# Substitutions in an antibody Fv against a CopG domain protein

The target was a ribbon-helix-helix protein CopG domain-containing protein.

Target sequence: MAGSVLPIRLDPVLKKRLTAKAKAEGRSVSEQVRYYALLAMIAEENPELPLSMIQDILEGDEQAKQGLLEPYPWGVL

Starting Fv, numbered sequentially along each chain: VH: QVQLQQPGTDLVKPGASVKLSCKASGYTLGHSFLHWVKQRPGQGLEWIGNILIELSKANQNEKFKNKATLTVDKSSSTAYMHLSSLTSEDSAVYYCAITVKGFAYWGQGTTLTVSS VL: DIVMTQSQKFMSTSVGDRVSVTCKASQNIDNYLAWYQQKPGQSPKALIYSASNRQSGVPDRFTGSGSGTDFTLTISDVQSEDLTEYFCEQIYTSPHTFGGGTKLEIK

This is the structural model for those sequences.
């Protein structure tokens, strides 16, 4: 999960709402922002799909990624 | 021009497995879903599942969870459907279809015949 | 699963007529419905997505309408090449499901 930091300035109301949503979903605020960014990009690229269907497939991956983040990598690629 | 290439036919024996391919080209790489659809002669269309190509995330019709496994090779933009434990009920035309910005594009289909 | 019903399996029409193919969902699917055309021996061809948006290259004589549970594909000024089969598909929830199809035939 190597990447660079992209600092962003958030409106205080938006930050509060993101923080509350992240807590409700069991995510950090950064993870919530990344999730929403990915969700929005997929939704824009697939206007024929309901948002809930995109969310369902992304949430399944969150569970799979959490299971694949074992301390010892088993040779993924 | 978005295009999907599928092999035209495949003949297999009962009990065997087969891996059907669908190569996508002519679109900008993004978050596109590739779908697999089954059509038996004289019957309607049945959705098997889809895969979000960029993330390799599959969503599948529960009816097919023990029959079909969907994968993708992102580097070649090629989707695969592995069908196992083949029976005569699996003889059908199998289509792939991709959606790009709401537009759907269909492959020409692979006619699979399961015969002893 | 959401059942998509195309109650008319066959419809007779003439070149130049206006015909409407219907599709009914077993529950609300908002506008998450697509229409496809399939000629004998060919793969489906997409006509409409999101109930009313024509795909690129589809003639203006094809119009989709409806929302919720009742949907209609209208073909104005029917051409001889339109005398083939039409399917609806709901994309509201998994699994996606198709209507049983409606074949347009020469009267």
């Amino acid at each position: 999960m190597a990447g660079s930091v992209l600092p962003i300035r958030l409106d205080p109301v938006l930050k509060k709402r993101l923080t509350a949503k992240a807590k409700a979903e069991g995510r950090s605020v950064s993870e919530q922002v990344r999730y929403y960014a990915l969700l929005a990009m997929i939704a824009e690229e697939n206007p024929e799909l309901p948002l809930s269907m995109i969310q369902d497939i992304l949430e399944g991956d969150e569970q799979a990624k959490q299971g694949l983040l074992e301390p010892y990598p088993w040779g993924v690629l | 021009q978005v295009q999907l290439q599928q092999p035209g036919t495949d003949l297999v024996k009962p009990g065997a497995s087969v891996k059907l391919s669908c190569k996508a080209s002519g679109y900008t790489l993004g978050h596109s879903f590739l779908h697999w659809v089954k059509q038996r002669p004289g019957q309607g269309l049945e959705w098997i599942g889809n895969i979000l190509i960029e993330l390799s995330k599959a969503n599948q019709n529960e009816k097919f969870k023990n029959k079909a496994t969907l994968t993708v090779d992102k580097s070649s933009s090629t989707a695969y459907m592995h069908l196992s434990s083949l029976t005569s009920e699996d003889s059908a035309v199998y289509y792939c279809a991709i959606t790009v910005k709401g537009f759907a594009y269909w492959g020409q289909g692979t006619t699979l015949t399961v015969s002893s | 699963d959401i059942v998509m019903t195309q109650s008319q399996k066959f419809m007779s029409t003439s070149v130049g007529d206006r015909v409407s193919v219907t599709c009914k969902a077993s529950q609300n699917i908002d506008n998450y419905l697509a229409w496809y055309q399939q000629k004998p021996g060919q793969s489906p061809k997409a006509l409409i997505y999101s109930a009313s948006n024509r795909q690129s290259g589809v003639p203006d004589r094809f119009t989709g309408s409806g929302s919720g549970t009742d949907f209609t594909l209208t073909i104005s000024d029917v051409q001889s090449e339109d005398l083939t089969e039409y399917f609806c598909e709901q994309i509201y929830t998994s699994p996606h499901t198709f209507g049983g199809g409606t074949k347009l035939e020469i009267k």

All structures and binding outcomes here were computed, and none was measured experimentally.

## Variant 1

Heavy-chain F33Y + K101L came with light-chain Y32H. Phe33 (CDR-H1) had packed against target Ile42, Asn46, Leu49 and Ile57, Lys101 (CDR-H3) had shared a backbone hydrogen bond with target Glu45, and Tyr32 (CDR-L1) had covered target Glu48, Leu49 and Pro50. Predicted affinity fell sharply, so the starting design remained the current lead. No reliable binding pose emerged, leaving the cause unclear.

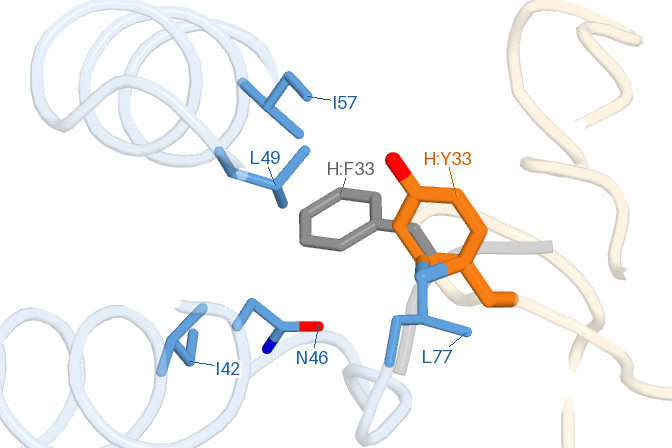
Heavy-chain F33Y near target Ile42, Asn46, Leu49 and Ile57, with the old side chain gray, the new one orange and target residues blue. Here and below, any dashes link polar atoms that lie close in one sampled model; the text follows the consensus of the predictions, so the two can differ.

## Variant 2

Heavy-chain T99S was paired with light-chain Y32L. Thr99 (CDR-H3) had packed against and hydrogen-bonded to target Glu48, while Tyr32 had spanned target Glu48 to Pro50. The modelled interaction got weaker, and the pair was dropped.

Ser99 only grazed the target, and Leu32 held just Pro50. The pose shifted, adding heavy-chain contacts with target Ile42 and Glu45 but costing heavy-chain His31 its hold on target Leu38 and Glu45. The smaller side chains probably covered the target loop less well, though their effects could not be separated.

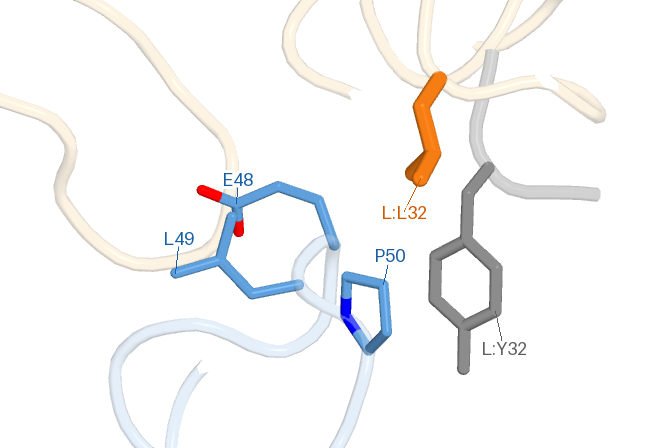
Light-chain Y32L beside target Glu48, Leu49 and Pro50.

## Variant 3

Heavy-chain K101S accompanied light-chain I91V. Lys101 had bonded to target Glu45 through its backbone, and Ile91 (CDR-L3) had brushed target Glu48, Leu49, Pro50 and Met53. Predicted affinity held about level, and neither was kept. Val91 packed against Leu49, while Ser101 preserved the backbone bond, which apparently did not need the lysine side chain.

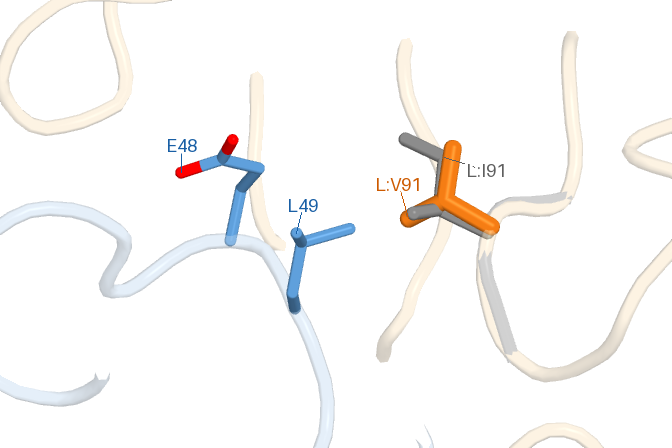
Light-chain I91V by target Glu48 and Leu49, with the old binder overlaid on the new pose.

## Variant 4

Heavy-chain K101Y was combined with light-chain Y32L + T93Y. Lys101 had supplied the backbone bond to target Glu45, Tyr32 had covered target Glu48 to Pro50, and Thr93 (CDR-L3) had skimmed target Met53. The combination was computed to be unfavorable and was discarded. Its pose was too uncertain to interpret, although sharing Y32L with variant 2 cast suspicion on losing that ring.

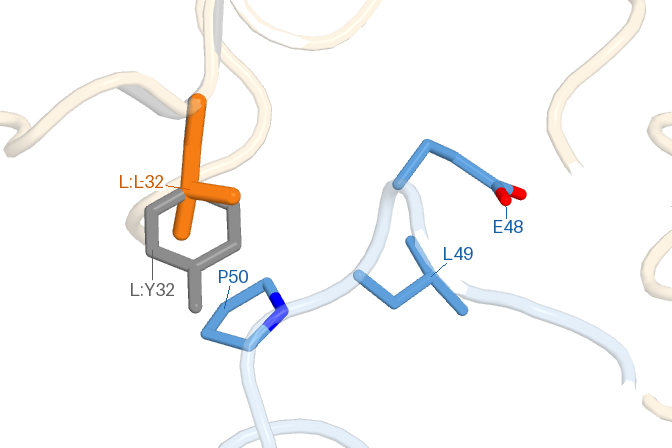
Light-chain Y32L near target Glu48, Leu49 and Pro50, with the variant overlaid on the earlier pose.

## Variant 5

Heavy-chain F33N + G102K joined light-chain T93W. Phe33 had rested on target Ile42, Asn46, Leu49 and Ile57, the backbone of Gly102 (CDR-H3) had hydrogen-bonded to target Glu48, and Thr93 had lightly met target Met53. The set was predicted to weaken binding greatly and was rejected. No dependable pose was found. A polar asparagine may suit that largely hydrophobic patch poorly, but either bulky replacement could also have interfered.

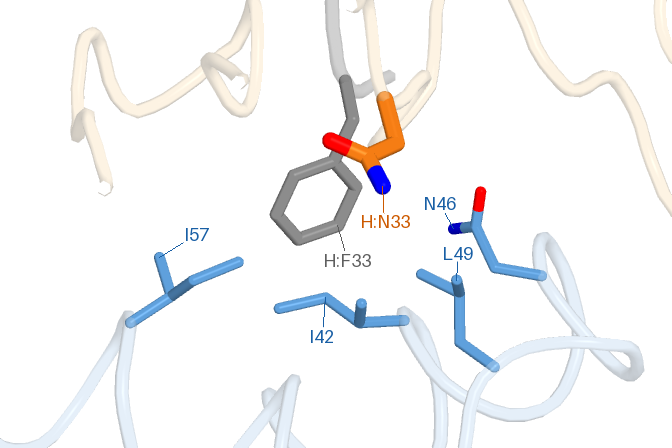
Heavy-chain F33N with target Ile42, Asn46, Leu49 and Ile57.

## Variant 6

Light-chain H96F replaced a CDR-L3 histidine that had packed against target Met53. The modelled interaction was essentially unchanged, so histidine stayed. Phe96 reached target Leu49 as well as Met53, suggesting that either ring fitted and that the extra hydrophobic contact added little.

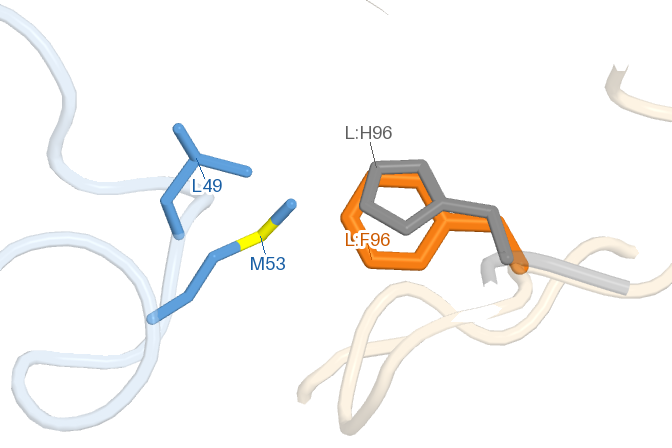
Light-chain H96F next to target Leu49 and Met53.

## Variant 7

The substitutions were heavy-chain F33L + L55F + G102V. Phe33 had lain on target Ile42, Asn46, Leu49 and Ile57, Leu55 (CDR-H2) had grazed target Leu38, Ile42 and Leu58, and Gly102 had made a backbone bond to target Glu48. Predicted affinity fell steeply, and none was retained. The variant could not be placed reliably. As in variant 5, Phe33 and Gly102 had changed together, so lost aromatic packing and crowding at the glycine were both plausible causes.

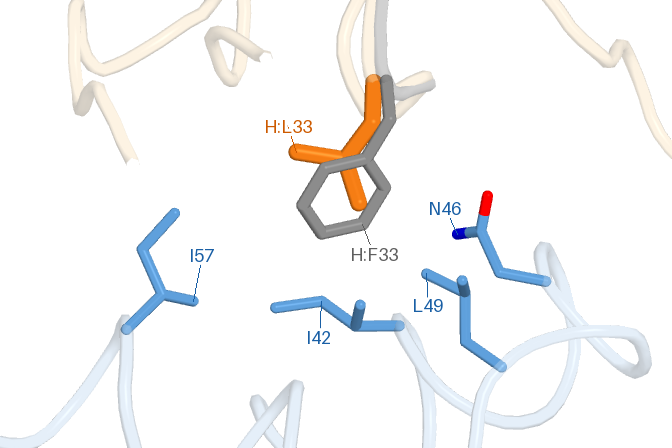
Heavy-chain F33L near target Ile42, Asn46, Leu49 and Ile57, with the variant overlaid on the earlier pose.

## Variant 8

Heavy-chain K101R kept the positive charge on the residue whose backbone had bonded to target Glu45. Predicted affinity scarcely moved, and lysine was retained. The pose shifted, but Arg101 made the same bond, as serine had. The backbone therefore seemed to be this position's main contribution.

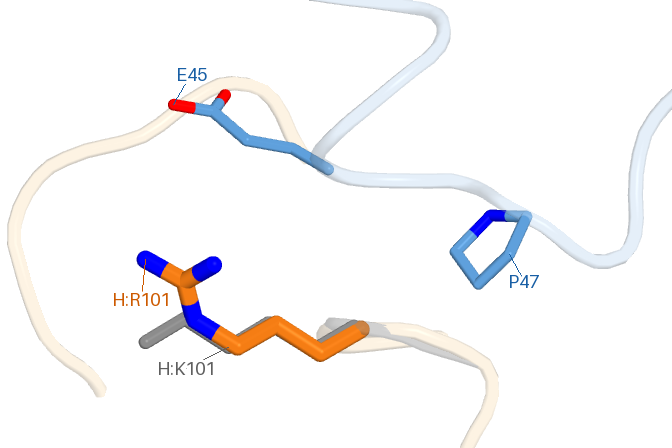
Heavy-chain K101R by target Glu45 and Pro47, with the old binder overlaid on the new pose.

## Variant 9

Light-chain Y32K put a flexible, charged side chain in place of the ring covering target Glu48, Leu49 and Pro50. This was predicted to weaken binding and was not adopted.

Lys32 packed only against Pro50 and formed no salt bridge with Glu48. Light-chain Ile91 gained packing on Glu48 while heavy-chain Thr99 lost it. Made alone, this substitution suggested that the loop favored tyrosine's broad face over a nearby opposite charge.

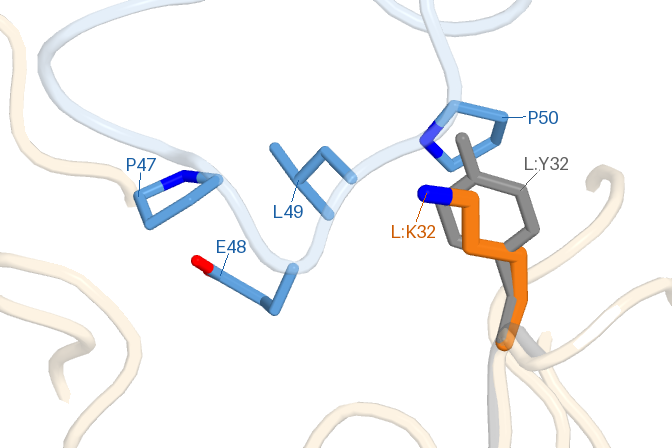
Light-chain Y32K near target Pro47, Glu48, Leu49 and Pro50, with the old binder overlaid on the new pose.

## Variant 10

Light-chain I91L moved the branch point of a side chain that had only brushed target Glu48, Leu49, Pro50 and Met53. The modelled interaction got stronger, and this variant became the current lead.

Leu91 packed against Glu48 and Leu49, and light-chain Ser50 gained a hydrogen bond to the backbone of target Pro47. Leucine branches farther from the backbone than isoleucine or valine, which probably let it fit the loop more closely.

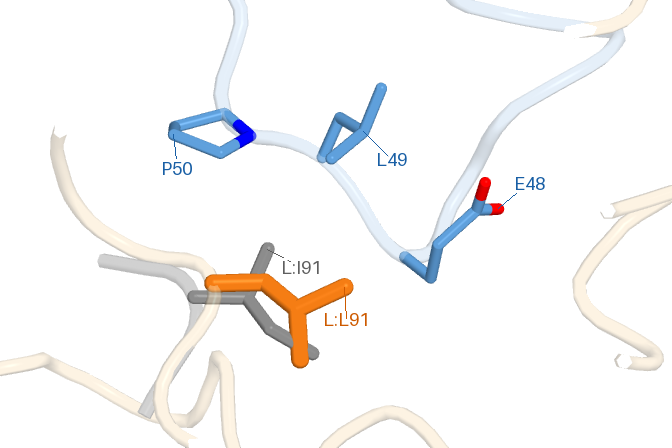
Light-chain I91L beside target Glu48, Leu49 and Pro50.

## Variant 11

Heavy-chain F33Y + G102A came next. In the current lead, Phe33 had packed against target Asn46, Leu49 and Ile57, and Gly102 had skimmed target Glu45, Pro47 and Glu48. The pair was computed to be unfavorable and was set aside.

Tyr33 lost Ile57, while Ala102 packed against Pro47 and Glu48. Heavy-chain His31 gained packing on Glu45, but the light-chain Ser50 bond and Leu91's packing on Glu48 disappeared. The added hydroxyl or methyl group may have disturbed the fit around the loop.

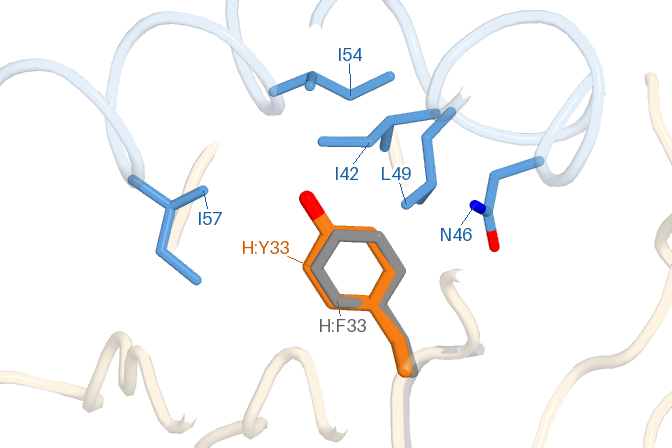
Heavy-chain F33Y among target Ile42, Asn46, Leu49, Ile54 and Ile57.

## Variant 12

Heavy-chain L52G was made with light-chain Y32K. Leu52 (CDR-H2) had lightly touched target Ile42, Ile57 and Leu58, and Tyr32 had covered target Glu48 to Pro50. The modelled interaction got much weaker, and both were abandoned. No trustworthy pose was obtained. Y32K alone had cost less in the starting design, so removing the leucine side chain may have compounded the loss.

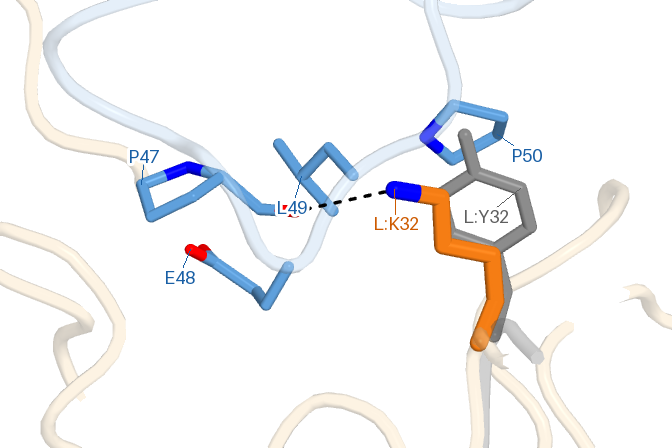
Light-chain Y32K with target Pro47, Glu48, Leu49 and Pro50.

## Variant 13

Heavy-chain H31Y + S32N altered neighbors in CDR-H1. His31 had packed against target Leu38, Met41 and Ile42, hydrogen-bonded through its backbone to target Glu45 and Asn46, and made a further bond to Glu45. Ser32 had just reached Asn46. Predicted affinity rose, and both substitutions entered the current lead.

Tyr31 kept the packing and the Asn46 bond but lost the bonds to Glu45. Asn32 made no persistent contact, and heavy-chain Lys57 stopped packing on target Leu58. The contacts alone did not explain the gain. A larger ring may have covered the hydrophobic helix face better, but neither substitution was tested separately.

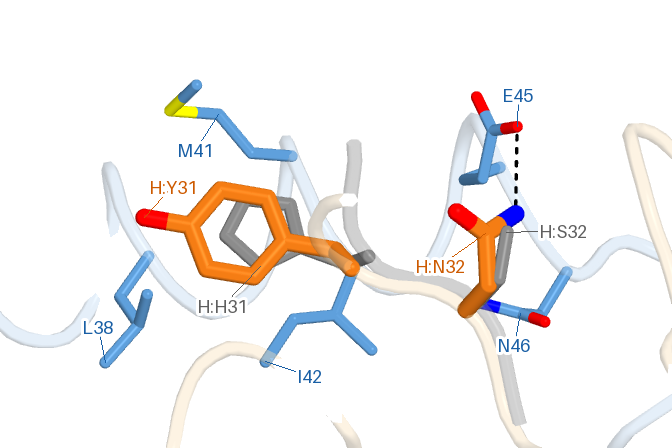
Heavy-chain H31Y + S32N by target Leu38, Met41, Ile42, Glu45 and Asn46, with the old binder overlaid on the new pose.

## Variant 14

Heavy-chain V100F was paired with light-chain Y49D. Val100 (CDR-H3) had grazed target Glu45, and the framework residue Tyr49 had packed against target Pro47 and Glu48. Predicted affinity fell, so the current lead stood.

Phe100 found no stable contact, Asp49 only skimmed Glu48, and heavy-chain Lys101 lost its backbone bond to Glu45. Trading a ring for a negative charge beside a glutamate was a plausible cause, although the phenylalanine could also have displaced CDR-H3.

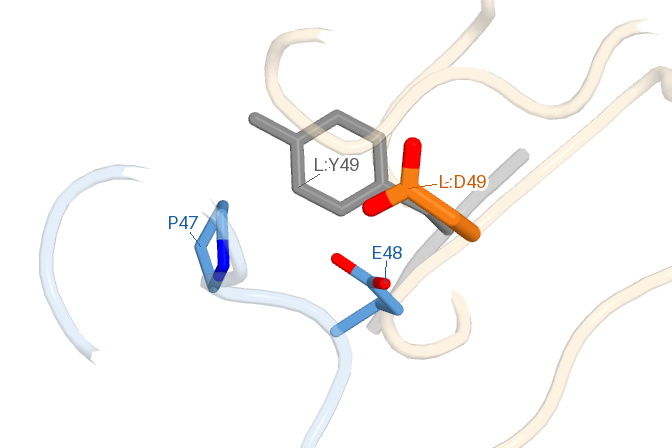
Light-chain Y49D next to target Pro47 and Glu48.

## Variant 15

Heavy-chain T99A removed the threonine that had packed against and hydrogen-bonded to target Glu48. The substitution was computed to be roughly neutral and was not carried forward. Ala99 made only glancing contact with target Asn46 and Glu48, so the bond seemed dispensable here. In hindsight, that pointed toward Y32L as the main cost in variant 2.

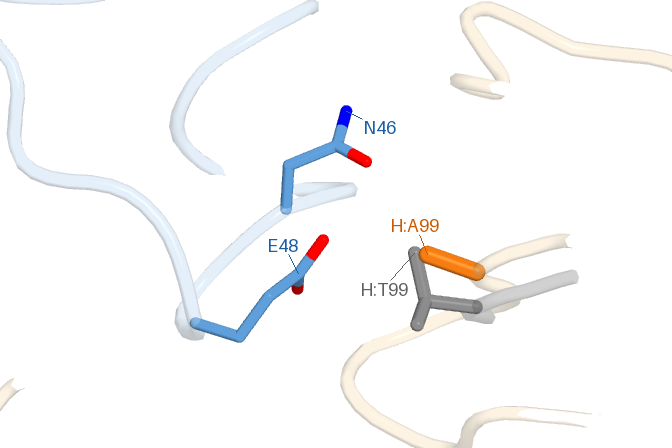
Heavy-chain T99A near target Asn46 and Glu48.

## Variant 16

Heavy-chain Y27P accompanied light-chain Y92M. Tyr27 (CDR-H1) had made no lasting target contact, and Tyr92 (CDR-L3) had brushed target Pro50 and Met53. The modelled interaction stayed much the same, and neither was adopted. Pro27 and Met92 were just as peripheral, which probably explained the tolerance, although heavy-chain Asn32 gained packing on target Glu45.

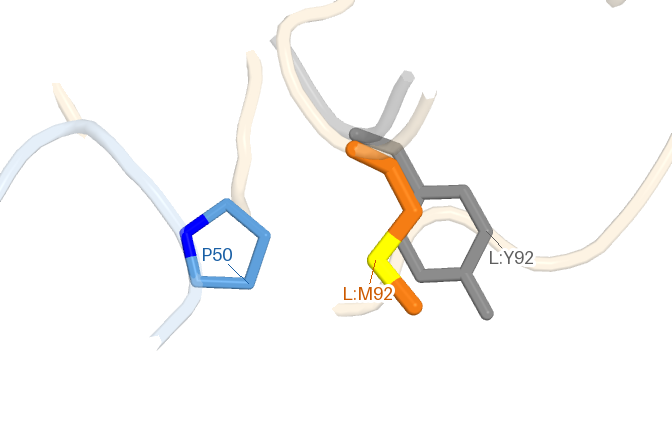
Light-chain Y92M beside target Pro50.

## Variant 17

Heavy-chain A58V was combined with light-chain Y92N + S94F. Ala58 (CDR-H2) had had no steady contact, Tyr92 had skimmed target Pro50 and Met53, and Ser94 (CDR-L3) had just reached Met53. The combination was predicted to strengthen binding and became the current lead.

Phe94 packed against target Met53 and Ile57, while Val58 and Asn92 remained marginal. Heavy-chain Asn32 again packed on target Glu45, as it had without benefit in variant 16. The new ring on a hydrophobic helix surface was the likeliest explanation, though no variant isolated it.

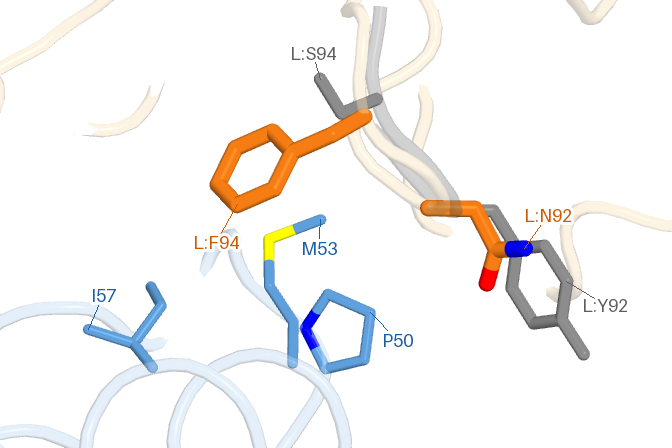
Light-chain Y92N + S94F with target Pro50, Met53 and Ile57.

## Variant 18

Heavy-chain Y31F removed the hydroxyl from a residue that had packed against target Leu38, Met41 and Ile42 and made a backbone bond to target Asn46. Predicted affinity was about the same, so tyrosine stayed. Phe31 preserved these contacts, suggesting that the ring and backbone did the work.

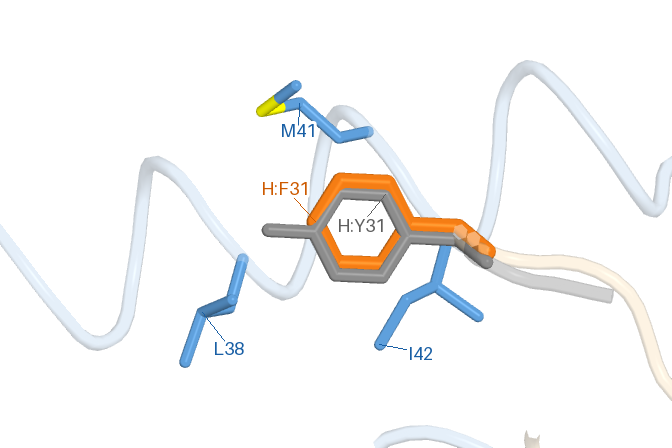
Heavy-chain Y31F against target Leu38, Met41 and Ile42.

## The final design

Variant 17 was the best overall, carrying heavy-chain H31Y + S32N + A58V and light-chain I91L + Y92N + S94F. Its predicted affinity was far above that of the starting design, and its interface was modelled with moderate confidence.

Final sequences: VH: QVQLQQPGTDLVKPGASVKLSCKASGYTLGYNFLHWVKQRPGQGLEWIGNILIELSKVNQNEKFKNKATLTVDKSSSTAYMHLSSLTSEDSAVYYCAITVKGFAYWGQGTTLTVSS VL: DIVMTQSQKFMSTSVGDRVSVTCKASQNIDNYLAWYQQKPGQSPKALIYSASNRQSGVPDRFTGSGSGTDFTLTISDVQSEDLTEYFCEQLNTFPHTFGGGTKLEIK

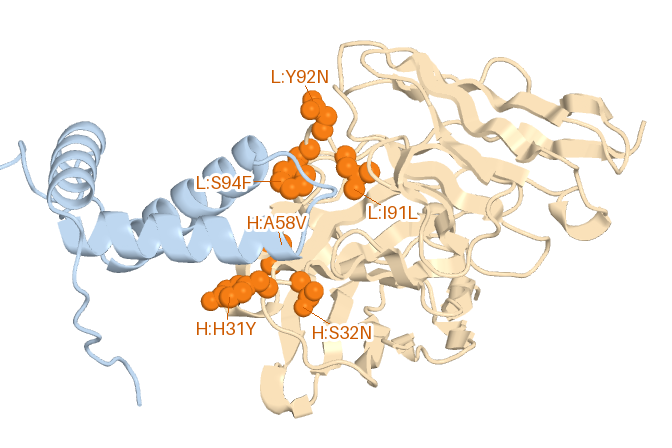
The final complex, with the target pale blue, the binder pale orange and side chains that differ from the start as orange spheres.

## What this target wants from a binder

The predictions favored aromatic rings on the target's hydrophobic helix surfaces. Heavy-chain position 31 suited tyrosine or phenylalanine against target Leu38, Met41 and Ile42, and heavy-chain Phe33 bridged target Ile42, Asn46, Leu49 and Ile57. Light-chain Phe94 covered target Met53 and Ile57, with histidine or phenylalanine at light-chain position 96 also meeting Met53.

Along the target loop from Pro47 to Pro50, the models favored light-chain Tyr32 and Leu91, the positions best supported by single substitutions, and probably light-chain Tyr49. Backbone bonds from heavy-chain positions 31 and 101 held target Asn46 and Glu45. Heavy-chain Tyr27 and Thr99 and the side chain of Lys101 also made polar contacts in the final model, but each had tolerated replacement in an earlier lead.

The predictions argued most directly against replacing light-chain Tyr32. Changing heavy-chain Phe33, enlarging heavy-chain Gly102, reducing heavy-chain Leu52 to glycine and placing aspartate at light-chain position 49 also looked unfavorable, though each was seen only alongside other substitutions. Overall, the computed gains appeared to come from closer nonpolar packing more than from added charge.